Mutating a minibinder against a cyanobacterial ParB/Sulfiredoxin domain

The site on this ParB/Sulfiredoxin domain-containing protein from Cyanophyceae mixes greasy side chains with charged ones across strands, helices and loops. The chemical problem was to cover the nonpolar surface without taking water from polar groups and leaving them unpartnered. All structures and binding effects here are model predictions, not experimental findings.

Target: MKKITYQAKLRDLALLVPTEEYSNPELTASLLELGVSDPIIFYTDGGKSRFGMKKLTVKDGNKRLNLAASNPVLGDLTATVILIENLAMEFTPDLETANVKSSVQQSVRQLEQNHYSWKNEKRNISEYCTAKELGIKYGIRLQYLNTVIQGKAKCTRGWSLAQS

Starting binder, 78 residues: MSKAEIRRDLRVMYRNLRALKSELQDAEISVDINAEAKQEGKEPYNAKDAYTPADVHNLKKDITLLTMNIKILENQLQ

Modelled complex:
């Protein structure tokens, strides 16, 4: 079983736990005075999911993370993080995280499949390609090209859809 | 899982991480611009399709989760 150790801010780690109302003045005072003395420990089942990301669950540190979620000063504290791979546990993959990632990947795949006629009148050039190909060639983010495809924007960086 | 498969997966994950960080930057700017417009009593820019504070929160969550998963796979190459 491998351990991975690194440093992170409590506010970033707190994003991965459910937010619960929790008050602990003694722990808050200890964290403010001494910092985060004990590591925050996450674990995973170690399997590769079809969605490409493993679920990470807090093994130790949930109370400190809930305090940091509601207190910006605690959120700025740096903690040692330990990730434990292959800790045996039974639970389904995180469908919420996997669904968000799958939706983003599906949107990118749709843009990669569809070919559009693009024009840039300022540069006097035209391309017939997918949004991804155009974005790679000319350095344009897919979300901006997607807004042009959806009709939410007329153009991005001079590129617009040509009428066919 | 072979080391070649791990390196391939990492390449995709690095690309996705860059894309998420870039999107977060845009989302934070958009949320800031629209918060200023609302405070001035103006209509938010692209109100239906504009980034929301919830979108910023979810992007940060996705970035954190992806960063941890990258570290797990990087450790498997050692």
């Amino acid at each position: 079983m491998k351990k991975i150790t690194y440093q992170a801010k409590l506010r970033d780690l707190a994003l991965l736990v459910p937010t619960e109302e929790y008050s602990n003045p003694e722990l808050t005072a200890s964290l403010l005075e001494l910092g985060v003395s004990d590591p925050i420990i996450f674990y995973t089942d170690g399997g590769k999911s079809r969605f490409g990301m493993k679920k990470l669950t807090v093994k130790d540190g949930n109370k400190r993370l809930n305090l940091a979620a509601s207190n910006p000063v605690l959120g700025d504290l740096t903690a040692t993080v330990i990730l434990i791979e292959n800790l045996a546990m039974e639970f389904t993959p995180d469908l919420e995280t996997a669904n968000v990632k799958s939706s983003v990947q599906q949107s990118v795949r749709q843009l990669e499949q569809n070919h559009y006629s693009w024009k840039n009148e300022k540069r006097n050039i035209s391309e017939y390609c997918t949004a991804k190909e155009l974005g790679i060639k000319y350095g344009i983010r897919l979300q901006y090209l997607n807004t042009v495809i959806q009709g939410k924007a007329k153009c991005t960086r001079g590129w617009s859809l040509a009428q066919s | 899982m072979s080391k070649a498969e791990i390196r391939r997966d990492l390449r995709v994950m690095y690309r996705n991480l860059r894309a998420l960080k870039s999107e977060l930057q845009d989302a934070e700017i958009s949320v800031d611009i629209n918060a200023e417009a609302k405070q001035e009593g103006k209509e938010p820019y692209n109100a239906k399709d504009a980034y929301t504070p919830a979108d910023v929160h979810n992007l940060k969550k996705d970035i954190t989760l992806l960063t941890m998963n990258i570290k797990i796979l990087e450790n498997q190459l050692q």

At the start, the binder's second helix made the contacts. Its Met68 lay among the target's Tyr6, Leu16, Phe42, Leu56 and Leu83, and its Asn69 hydrogen-bonded to the backbone of target Lys54. A script chose the mutations, and each step was compared with the current lead, initially this design.

For the Q39E/L73K variant, the predicted affinity improved. Neither position, in the first and second helix respectively, held a steady contact before or after. The binder resettled, and its Gln76 lost a hydrogen bond to target Glu85, so the contacts did not explain the gain. Both mutations were kept.

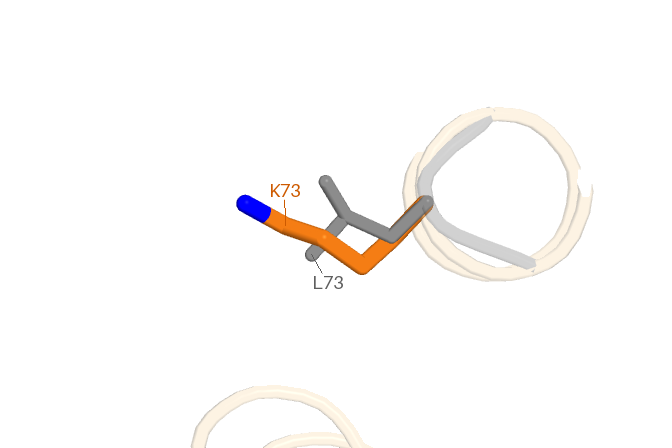
L73K, with the old binder overlaid on the new pose and no target residue near enough to draw; close-ups show old side chains in gray, new ones in orange and target residues in blue. Only one of the repeated predictions is pictured each time, with dashes for its possible hydrogen bonds; the text follows the consensus of the predictions, so the two can differ.

The R15A/T64V mutant looked like an improvement in the model. Binder position 15, in the first helix, stayed out of contact. In the second, Thr64 had touched target Leu16 and hydrogen-bonded to the backbone of target Asp12; Val64 rested against both without that bond. Swapping a hydroxyl for a methyl may have suited the leucine, but the binder also moved and its Asp62 gained a salt bridge to target Arg141, leaving the cause open. This became the current lead.

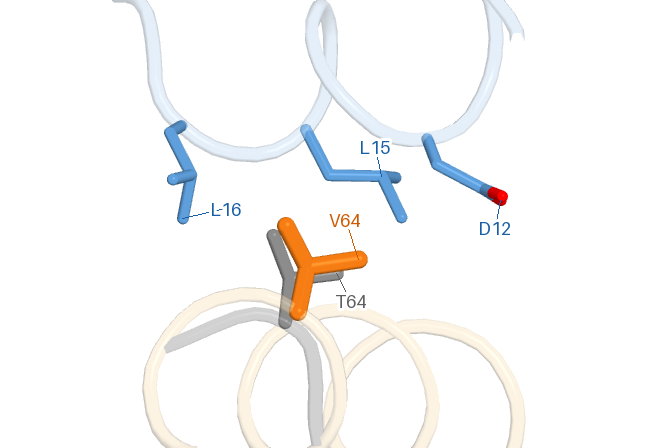
T64V beside target Asp12, Leu15 and Leu16.

In simulations of the complex, D55A/I72L was predicted to bind about as favorably as the current lead. Binder position 55 had no lasting contact either way. Further along the second helix, Ile72 had met target Lys54, Leu56 and Glu85, whereas Leu72 met Ile4 and Leu83. The new neighbors were greasier, but the binder shifted and lost the bridge to target Arg141, perhaps offsetting any benefit. Neither mutation was kept.

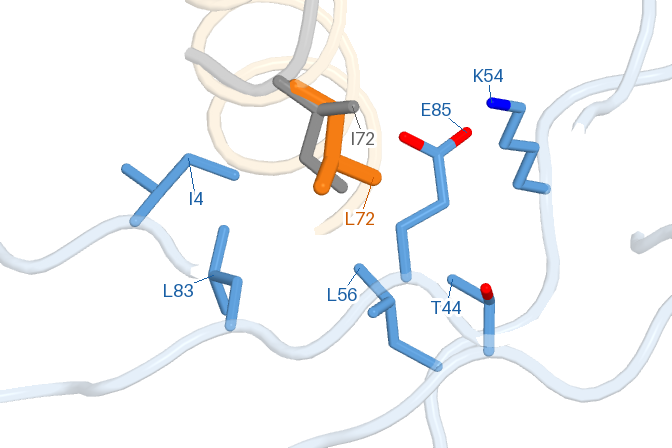
I72L, overlaid on the new pose, with target Ile4, Leu56, Leu83 and Glu85.

Adding L66I/N69F resulted in a large predicted loss of binding. Binder position 66 still touched target Met53. Phe69 retained Asn69's contacts with target Met53 and Lys54 and added Thr44 and Leu56, but its ring could not make the hydrogen bond to the Lys54 backbone, and the binder docked differently. Covering a backbone polar group without a partner was a plausible cost, although isoleucine also favors helices less than leucine. The pair was dropped.

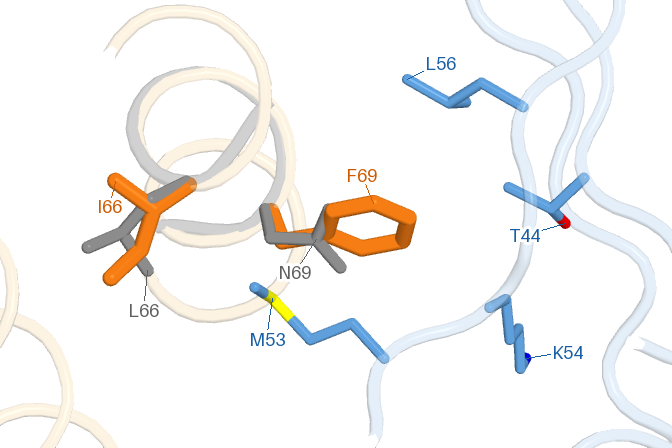
L66I/N69F, overlaid on the new pose, with target Thr44, Met53, Lys54 and Leu56.

Introducing K71G/N75W sharply decreased the computed affinity. Late in the second helix, Lys71 had lain against target Tyr6, while Gly71 only grazed Ile4. Trp75 kept Asn75's contact with target Ile4 and added Lys2. As the binder moved, target Leu83 lost binder Met68 and gained Ile72, and binder Asp62 paired with target Arg50. Glycine may have both uncovered the tyrosine and loosened the helix. The current lead stood.

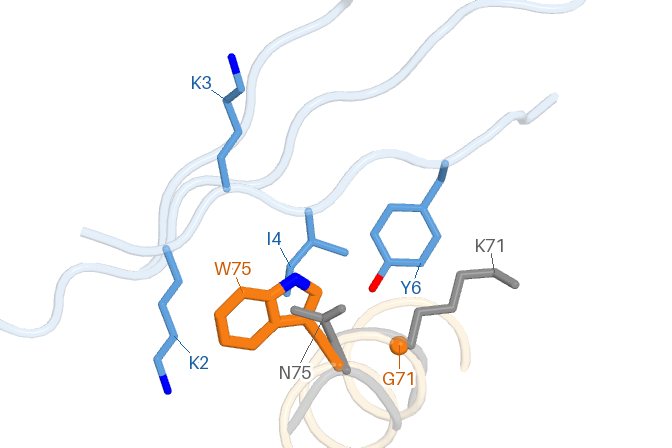
K71G/N75W, overlaid on the new pose, with target Lys2, Ile4 and Tyr6.

For V12E/K60I, the predicted affinity declined. In the first helix, Val12 had brushed target Ile136, and Glu12 found no steady partner. In the second, Ile60 sat against target Leu15, which Lys60 had only skimmed. That added nonpolar contact did not rescue the pair, possibly because a charge at position 12 was unwelcome. Both were discarded.

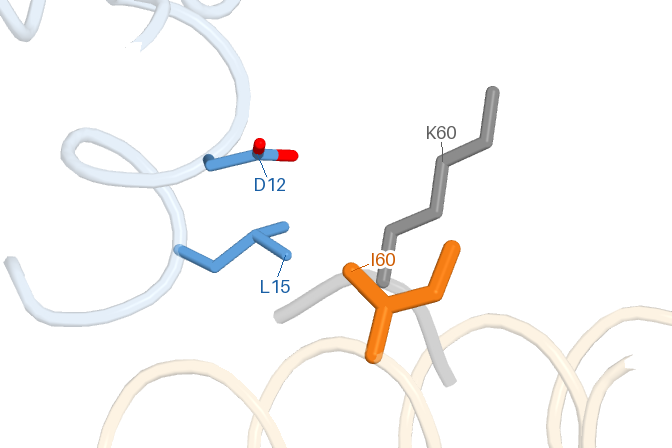
K60I near target Asp12 and Leu15.

D9H/I72L looked like a step forward in the model. Asp9, in the first helix, had held no contact, but His9 leaned on target Pro93, a ring-to-ring arrangement that suits histidine. Leu72 exchanged Ile72's contacts with target Lys54 and Leu56 for Ile4 and Leu83, retaining Glu85. I72L had brought no gain alongside D55A, which hinted at a role for His9, but the binder adopted a new pose and neither mutation was tested alone. Both entered the current lead.

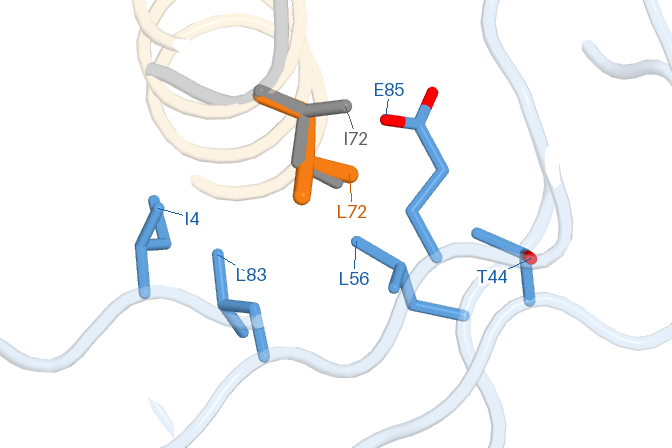
I72L, overlaid on the new pose, with target Ile4, Leu56, Leu83 and Glu85.

The N16Y/D32I variant was predicted to bind less favorably than the current lead. Both first-helix residues had made hydrogen bonds, Asn16 to the backbone of target Asp94 and Asp32 to target Tyr144. Tyr16 stayed on target Phe51 and reached Ala98 and Lys101 but lost its bond, and Ile32 lost contact altogether. The shifted binder's Val12, Leu20 and Ile29 also gave up contacts, suggesting that the short polar side chains had helped position this helix. The pair was set aside.

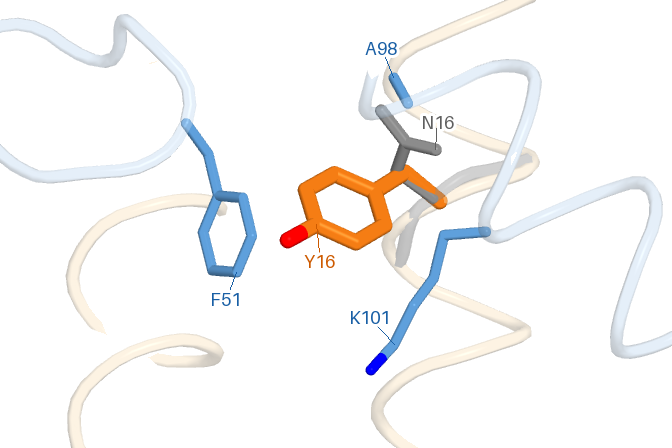
N16Y, overlaid on the new pose, with target Phe51, Ala98 and Lys101.

With D26S/D62A, the result was a predicted loss of binding. In the first helix, Asp26 had grazed target Gln105; in a different docking, Ser26 grazed Lys132, Ile136 and Leu142. Binder Ala62 touched target Phe51 but could not replace Asp62's salt bridge to target Arg50, a likely contributor to the decline. Neither was retained.

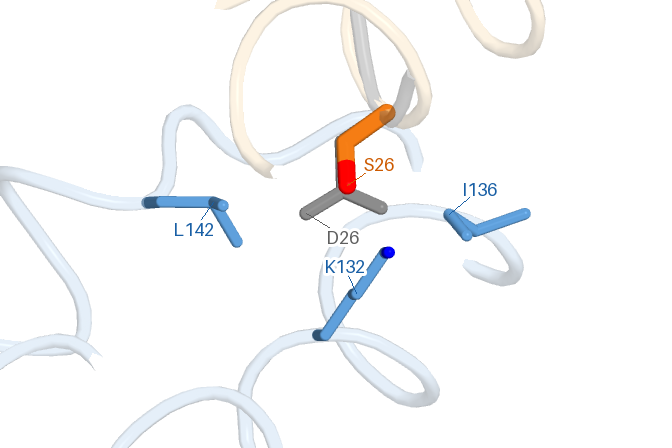
D26S, overlaid on the new pose, with target Lys132, Ile136 and Leu142.

Introducing Y45A/K60F decreased the modelled affinity. Tyr45, in the binder's loop, had lain against target Lys152, and alanine lost that contact. Phe60 settled on target Leu15, while binder Ile29 slipped off target Gln143 and Tyr144. The tyrosine ring may have steadied this region by resting on the lysine's hydrocarbon chain. The current lead was unchanged.

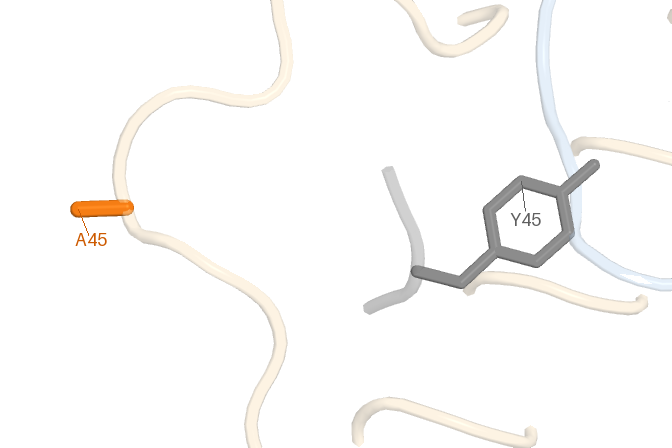
Y45A, overlaid on the new pose, with no target residue near enough to draw.

For K61Q/L66R, the predicted affinity fell steeply. Binder Lys61 had touched target Leu15, and Leu66 had touched target Met53. The model could not place the variant reliably, so its contacts were unknown. A charged arginine facing methionine was a reasonable suspect, but no more than that. The pair was dropped.

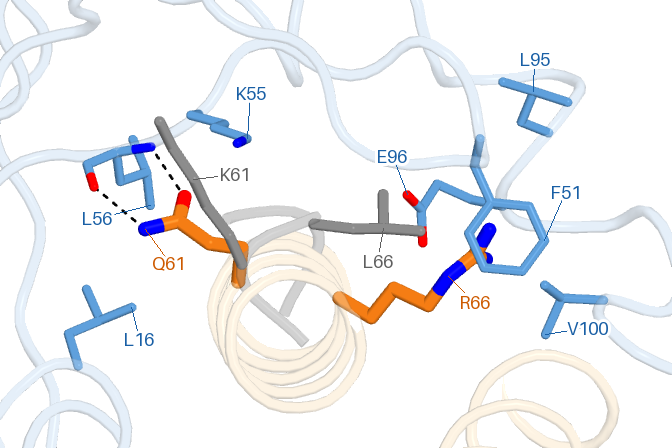
K61Q/L66R with target residues including Leu16, Phe51, Lys55 and Leu56.

D49H/Y51K looked like a wash in the model. Both positions lay in the binder's loop without steady target contacts before or after, which probably explained their tolerance of altered charge. Neither was carried forward.

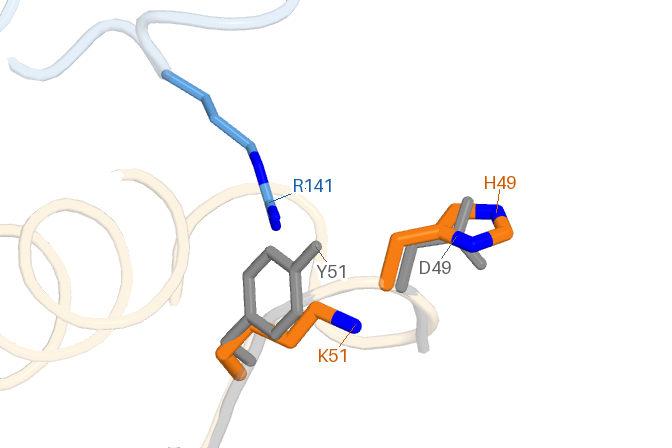
D49H/Y51K, overlaid on the new pose, with target Arg141.

In simulations, V64A/K71R was predicted to bind less favorably than the current lead. Ala64 kept target Leu16 but traded Asp12 for Leu15, and Arg71 kept target Tyr6 but lost Ile4. The first helix moved too: binder Asn16 left target Phe51 for Leu95 and the Glu96 backbone, and binder Ile29 lost its contacts. Alanine may have filled valine's space too poorly, though the arginine could equally have contributed. Both were discarded.

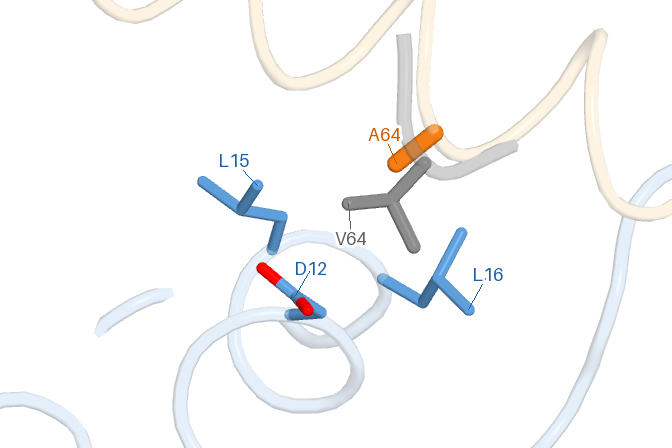
V64A beside target Asp12, Leu15 and Leu16.

Adding E23D/L72D produced a large predicted loss of binding. In the first helix, Asp23 lost Glu23's faint contacts with target Arg50 and Lys101. Asp72 still touched target Ile4 and formed a salt bridge with Lys54, but it left Leu83 and sat near the like-charged Glu85. Binder Met13 and Ile29 also lost contacts. Repulsion and the cost of dehydrating a carboxylate probably outweighed the bridge. The current lead stood.

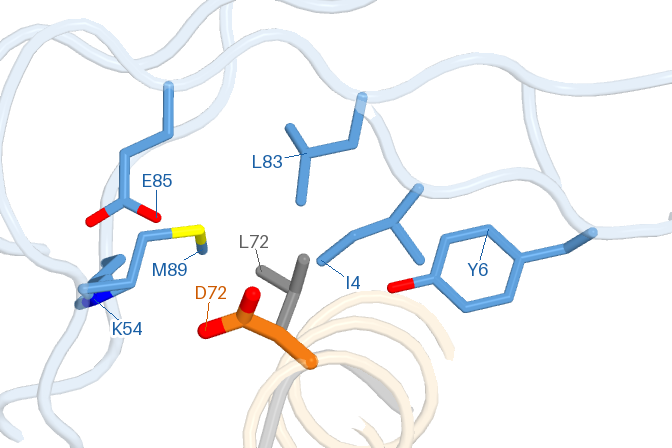
L72D, overlaid on the new pose, with target Ile4, Lys54, Leu83 and Glu85.

Introducing S22T/D49A left the computed affinity essentially unchanged. Ser22, in the first helix, had only brushed target Gln105, and Thr22 made no steady contact. Loop position 49 again had no partner, so little was at stake. Neither was kept.

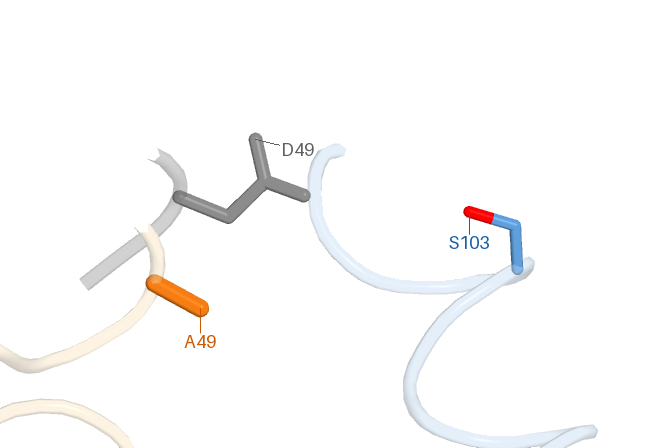
D49A with target Ser103.

The best design overall was therefore the one reached with D9H/I72L, which also carried Q39E/L73K and R15A/T64V. It was predicted to bind far better than the start, with a confidently modelled interface involving both helices and the loop.

Final binder: MSKAEIRRHLRVMYANLRALKSELQDAEISVDINAEAKEEGKEPYNAKDAYTPADVHNLKKDIVLLTMNIKLKENQLQ

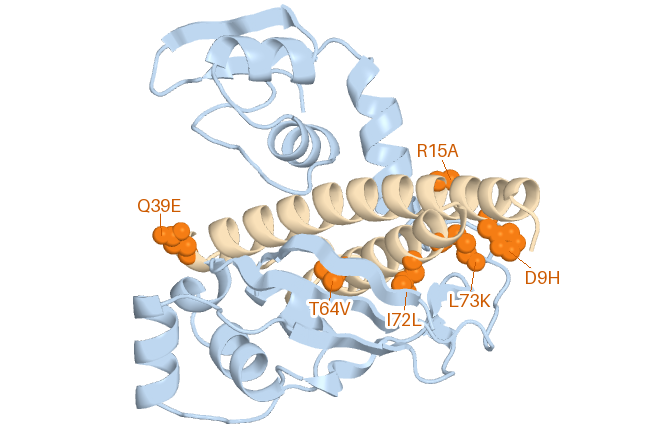
The whole final complex, with the target pale blue, the binder pale orange and side chains that differ from the start as orange spheres.

Because mutations came in pairs, preferences at single positions remained inferences. The predictions favored a nonpolar face on the binder's second helix: Val64, Leu65, Leu66, Met68 and Leu72, covering the target's Ile4, Leu16, Phe42, Met53, Leu56 and Leu83, flanked by Lys61 on target Leu15 and Lys71 on target Tyr6. In the binder's first helix, they favored His9, Val12 and Met13 around target Pro93, Leu20 on target Phe51, and Ile29 and Ile33 on target Tyr144. The loop's Tyr45 supplied a ring for target Lys152.

The favored polar residues had specific partners: binder Asn69 and Asn16 with the backbones of target Lys54 and Asp94, and binder Asp32 and Asp62 with target Tyr144 and Arg50. In the final model, binder Lys73 also paired with target Glu90, and binder Gln76 again bonded to target Glu85. The predictions argued against aromatic rings in place of those asparagines, charge at binder positions 12, 66 or 72, and glycine at 71. Extra nonpolar contact at position 60 did not rescue either variant that carried it, while positions 49 and 51 appeared tolerant of change.